Designing a minibinder against S-adenosylmethionine decarboxylase proenzyme

The binder covers a stretch of β-strands and adjoining loops on S-adenosylmethionine decarboxylase proenzyme, a surface of mixed aliphatic, glycine and histidine residues. It has 64 residues and meets the target mainly through two helices.

Target sequence: MKTAIGRHLLADFHGCPPQRLSDPAQVEQALRRAAQAAGATVLAGHVHHFGEAQGVTGILLLMESHLSIHTWPEHGYAALDLFMCGQARIDAALARLREALQPAEVRSQLHRRGDLPSPLPKPSPARGEGL

Starting binder: NNESSSSSSFTEEEYEEFKRKFLESLEENYDPNGKYGGMSLEELREYAEEVLKAFFADFRALRQ

All structures and effects described here come from a predictive model, not from measurement, and real binding may differ. Every mutation is in the binder. Each design is made from, and compared with, the best one so far, called the reference.

Design 1. What does p.Tyr18's extra hydroxyl do when p.Phe18Tyr is made in helix 1? Result: A large predicted loss. Phe18 lies against the target's His46, His48 and Ile59, whereas the tyrosine variant cannot be placed reliably on the target. The hydroxyl may lack room or a hydrogen-bond partner.

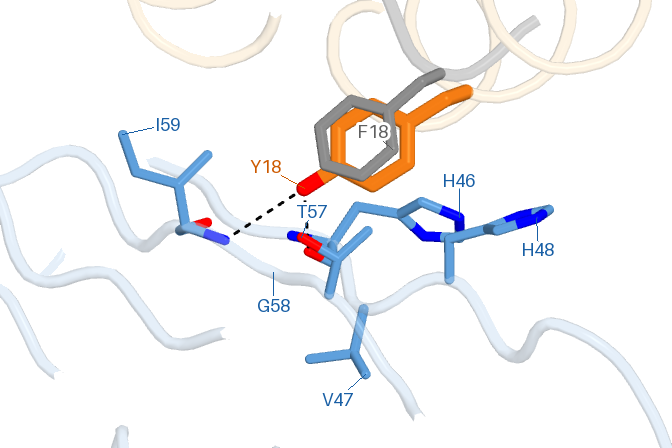
p.Phe18Tyr beside target His46, His48 and Ile59, with the old side chain gray, the new one orange and target residues blue. Throughout, dashed lines are the polar contacts of just the one model drawn; only those that persist from model to model count as bonds in the text.

Design 2. How does p.Phe55Met, in helix 2, fare? Result: The calculation disfavors it. Phe55 spans the target's Thr57, Gly58, Ile59, Ser68 and His70. Methionine keeps Ile59 and Ser68 and reaches His66, but gives up the rest. A narrow, flexible chain probably covers this patch less well than a flat ring.

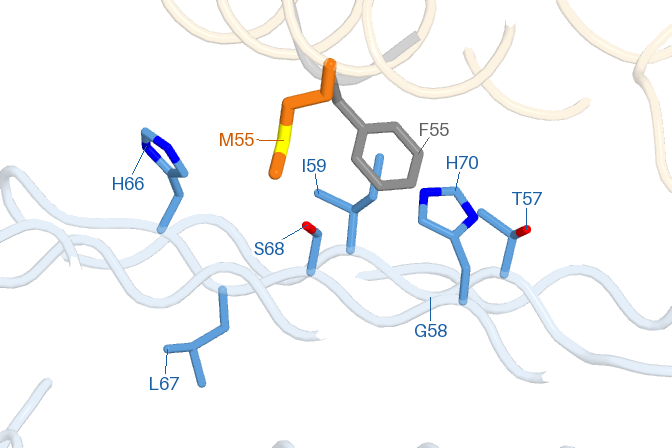
p.Phe55Met with target Thr57, Gly58, Ile59, His66, Ser68 and His70.

Design 3. What follows from pairing p.Leu26Ile in helix 1 with p.Phe55His in helix 2? Result: The pair is predicted to diminish binding. Ile26 retains the target's Ala44 but loses Leu43. His55 forms a hydrogen bond to target Ser68 while letting go of Thr57, Gly58 and His70. Both mutations reduce packing, so either could be responsible.

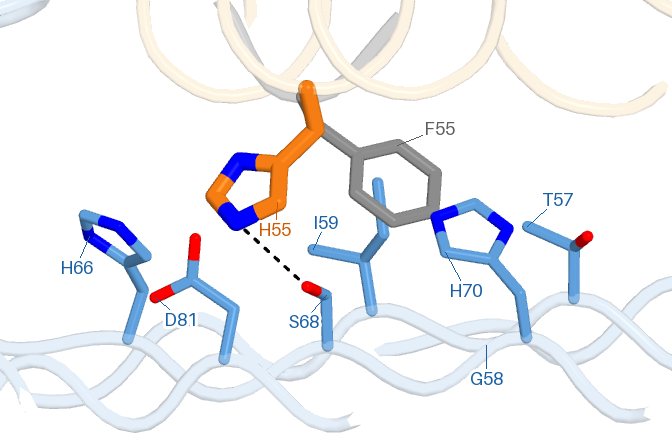
p.Phe55His with target Thr57, Ile59, Ser68 and His70.

Design 4. What is the effect of p.Phe10Leu in the N-terminal loop, p.Phe18Ser and p.Phe22Glu in helix 1, and p.Phe59Thr in helix 2? Result: The predicted loss is large, and no dependable binding arrangement emerges. In the reference, Phe10 covers the target's His48, Phe50 and Thr57, Phe18 and Phe22 share His46 and Ile59, and Phe59 meets His70. Removing so much nonpolar surface is a likely cause, though no single mutation can be blamed.

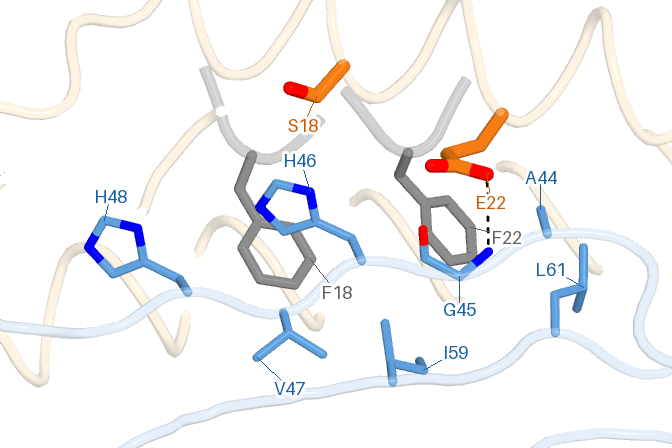
p.Phe22Glu and p.Phe18Ser with target Ala44, Gly45, His46, His48, Ile59 and Leu61.

Design 5. How do p.Tyr30Phe, in a loop, and p.Asp58Arg, in helix 2, perform together? Result: A predicted gain, making this the reference. Asp58 sits near the target's Asp81, where like charges should repel, and Arg58 forms a salt bridge there instead. Residue 30 has no lasting target contact in either form. The charge reversal is the likelier explanation, but it is not tested alone.

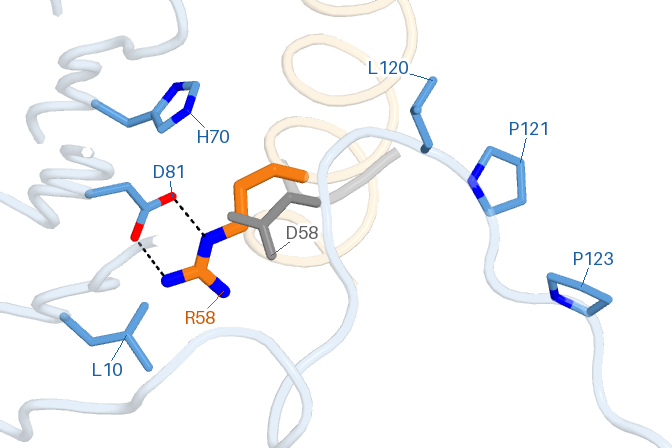
p.Asp58Arg with target Leu10, His70 and Asp81.

Design 6. What comes of p.Glu3Leu and p.Ser8Glu in the N-terminal loop, with p.Phe22Leu and p.Phe59Leu in the helices? Result: The calculation favors the set, and all four carry forward. Leu22 still covers the target's Ala44, Gly45, His46 and Ile59, though not Leu61. Leu59 keeps target His70 but leaves Phe50, which Glu8 only grazes, and residue 3 stays off the interface. These contacts do not explain the gain, but they suggest that positions 22 and 59 need no ring.

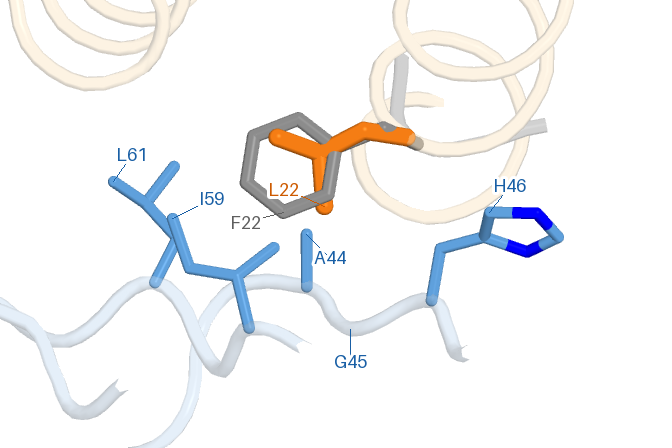
p.Phe22Leu with target Ala44, Gly45, His46, Ile59 and Leu61.

Design 7. What happens with p.Tyr47Ile, in helix 2? Result: It is predicted to diminish binding. Tyr47 rests against the target's Leu43, Leu61 and Glu64 and hydrogen-bonds to the backbone of Leu62 and Ser65. Isoleucine holds no stable contact, and the binder settles differently. It is shorter and has no hydroxyl, which plausibly costs both the packing and the hydrogen bonds.

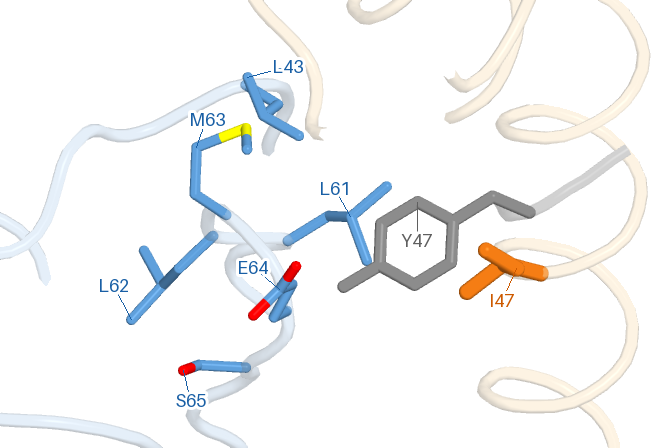
p.Tyr47Ile with target Leu43, Leu61, Leu62, Glu64 and Ser65.

Design 8. How do the helix 2 neighbours p.Arg58Glu and p.Leu59Asn fare? Result: The calculation disfavors them. Glu58 replaces the salt bridge to target Asp81 with a close approach of negative charges, while Asn59 stays against target His70 and adds a hydrogen bond. Renewed repulsion would fit design 5, although the polar residue at 59 may also contribute.

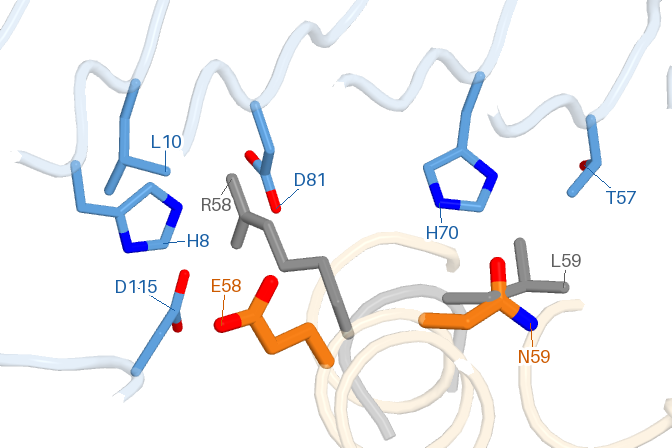
p.Arg58Glu and p.Leu59Asn with target Thr57, His70 and Asp81.

Design 9. What do p.Tyr47Arg and p.Leu59Glu, both in helix 2, bring? Result: A predicted loss. Arg47 touches the target's Glu64 and bonds to its backbone, but lacks tyrosine's contacts with Leu43, Leu61, Leu62 and Ser65. Glu59 remains against target His70. The larger rearrangement is at 47, suggesting that length and hydrogen bonding cannot replace the ring, though the two effects are not separated.

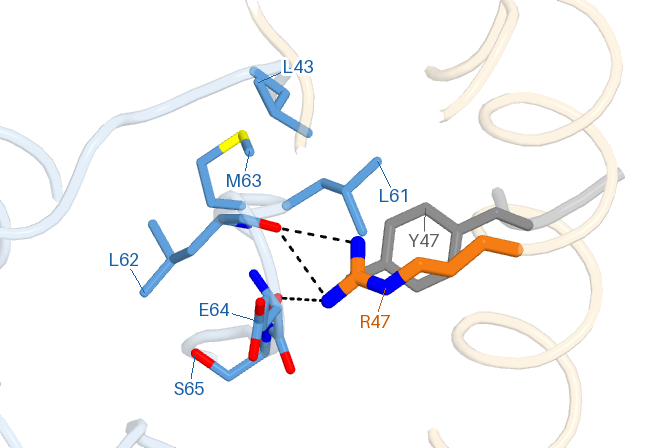
p.Tyr47Arg with target Leu43, Leu61, Leu62, Glu64 and Ser65.

Design 10. What does p.Met39Tyr do in the loop between the helices? Result: Predicted binding is essentially unchanged, so the reference keeps Met39. Methionine has no persistent target contact here, while tyrosine reaches the target's Met63 and Pro123. These peripheral contacts may be too exposed or mobile to add much.

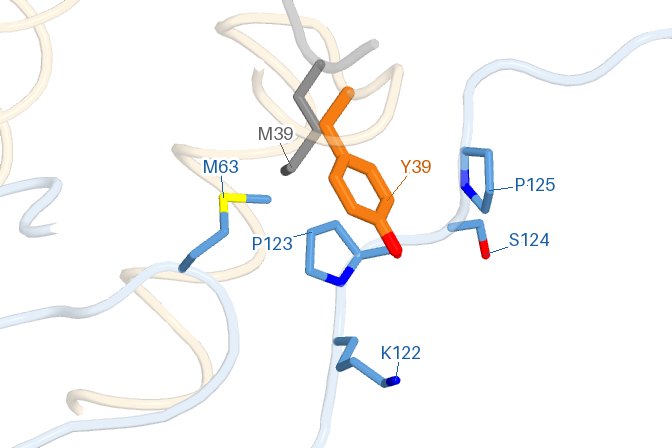
p.Met39Tyr with target Met63 and Pro123.

Design 11. What is the effect of p.Leu59Val, in helix 2? Result: It is predicted to boost binding and becomes the reference. Leucine lies against the target's His70, whereas valine only brushes His70 and Thr57. Elsewhere, binder Glu14, Met39 and Tyr47 pick up target His48, Pro119 and Pro117, respectively, while a few other contacts lapse. The smaller side chain may let the binder seat better, since its own contacts do not explain the gain.

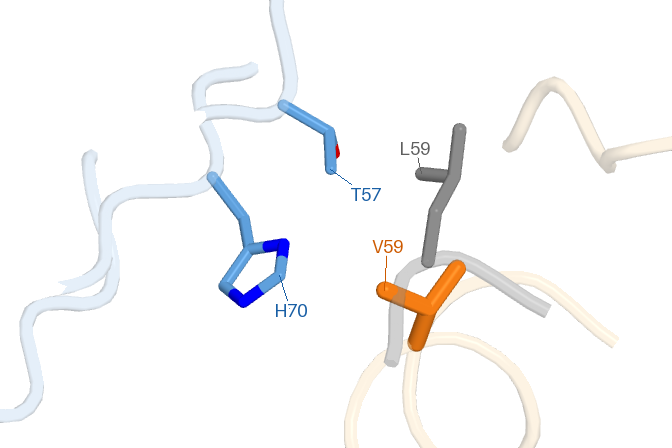
p.Leu59Val with target Thr57 and His70.

Design 12. How does p.Val51Ala, in helix 2, compare? Result: The calculation disfavors it. Val51 nestles among the target's Leu61, His66 and Pro117, while alanine makes only faint contact with Leu61 and His66. Binder Tyr47 also loses target Pro117 and Ser118. Valine's branched side chain probably fills a space that a single methyl group leaves open.

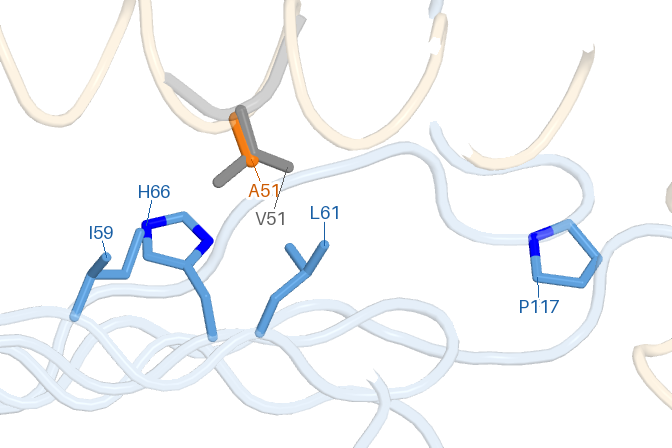
p.Val51Ala with target Leu61, His66 and Pro117.

Design 13. What follows from p.Ser6Asp in the N-terminal loop, p.Leu22Gly and p.Asn29His in helix 1, and p.Leu62Lys in helix 2? Result: A large predicted loss, with the binder's position left uncertain. In the reference, Leu22 covers the target's Ala44 to His46 and Ile59, Asn29 bonds to the Leu43 backbone, Leu62 meets His70, and Ser6 skims Glu74 and His75. Glycine removes a central side chain and tends to weaken helices, making it a prime suspect, but any of the four could contribute.

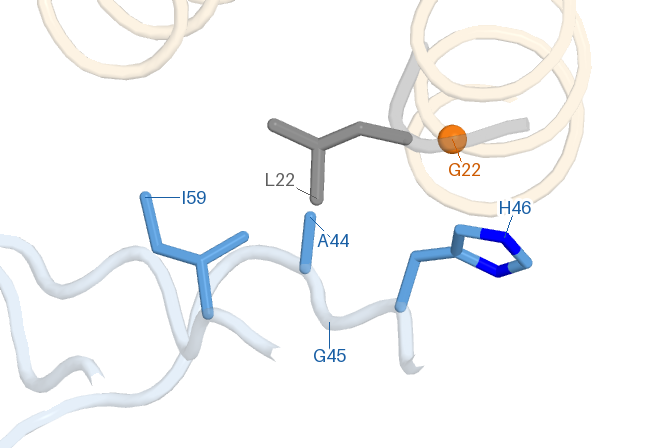
p.Leu22Gly, with the variant overlaid on the reference's pose, beside target Ala44, Gly45, His46 and Ile59.

Design 14. How do p.Tyr47His and p.Phe55Met act together in helix 2? Result: They are predicted to diminish binding sharply. His47 keeps the target's Leu61 and the backbone bond to Leu62, but loses Leu43, Pro117 to Pro119 and the bond to Ser65. Met55 leaves target Thr57 and Gly58, and the binder moves. Two anchors appear to weaken at once, in unknown proportions.

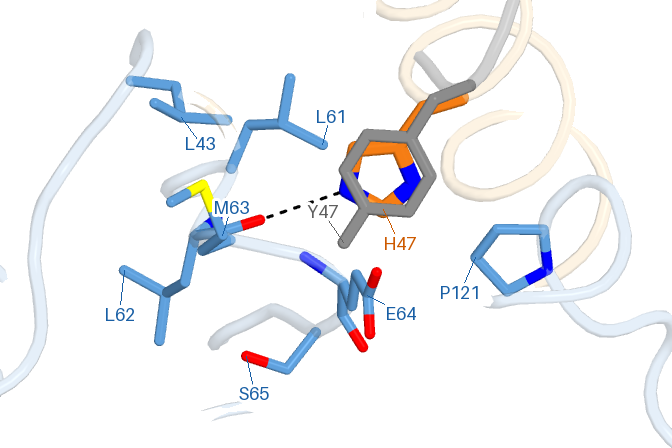
p.Tyr47His with target Leu43, Leu61, Leu62, Glu64 and Ser65.

Design 15. What comes of p.Ser9Ile in the N-terminal loop, p.Glu14His and p.Lys21Leu in helix 1, and p.Arg63Glu in helix 2? Result: The calculation strongly disfavors the set. In this reference, Arg63 lies against the target's Phe50 and Trp72 and hydrogen-bonds to Thr57 and the backbone of Val56 and Thr71. Glu63 keeps none of this. Ile9 engages target Phe50 and His70, His14 loses His48, and Leu21 retains His46. The binder is displaced, and its Phe10 leaves target His48 and Phe50. Losing arginine's network is a plausible but unisolated cause.

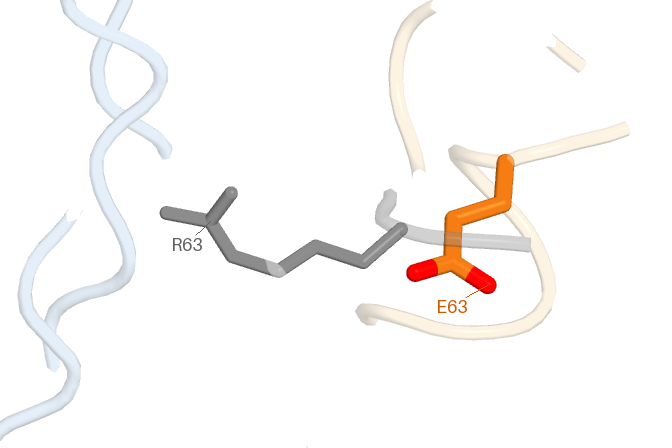
p.Arg63Glu, with the old binder overlaid on the new pose and no target residue near enough to draw.

Design 16. What does p.Phe55Met do alone in the present reference? Result: The predicted loss is large. Methionine holds the target's Ile59 and Ser68 but, as in design 2, abandons Thr57, Gly58 and His70. Seeing this in two backgrounds supports the inference that the patch needs a broad ring.

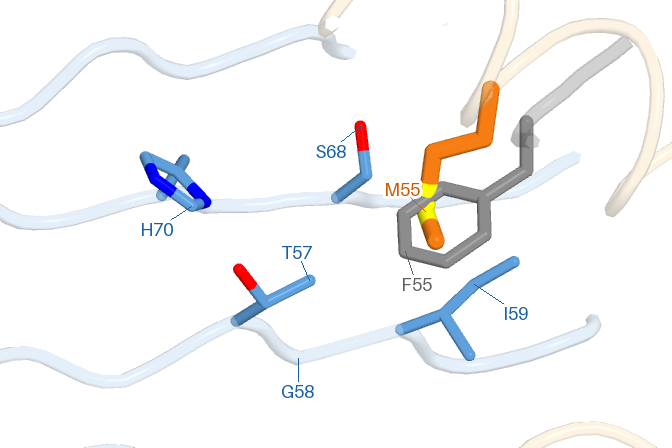
p.Phe55Met with target Thr57, Gly58, Ile59, Ser68 and His70.

The best overall is design 11, a large predicted gain over the start, with a confidently modelled interface. It carries p.Glu3Leu, p.Ser8Glu, p.Phe22Leu, p.Tyr30Phe, p.Asp58Arg and p.Phe59Val.

Final binder: NNLSSSSESFTEEEYEEFKRKLLESLEENFDPNGKYGGMSLEELREYAEEVLKAFFARVRALRQ

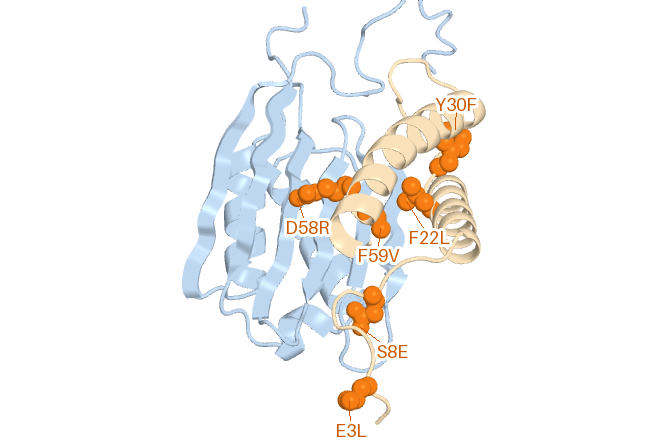
The whole final complex, with the target pale blue, the binder pale orange and side chains that differ from the start as orange spheres.

For this target, the predictions favor a nonpolar core anchored by three rings: binder Phe18 over target His46, His48 and Ile59; Phe55 across Thr57 to Ile59, Ser68 and His70; and Tyr47, whose ring meets Leu43 and Leu61 and which also bonds to the target backbone. Between them, valine suits binder position 51, leucine suffices at 22, and the smaller valine beats leucine at 59. On evidence from combined mutations only, they also favor Arg58 opposite target Asp81, Arg63 beside Phe50 and Trp72, and keeping binder Phe10, Leu26, Asn29 and Leu62.

The predictions argue against a hydroxyl at binder position 18, methionine at 55, isoleucine at 47 and alanine at 51. Less directly, they disfavor acids at 58 or 63, glycine or glutamate at 22, and giving up broad packing for a new hydrogen bond.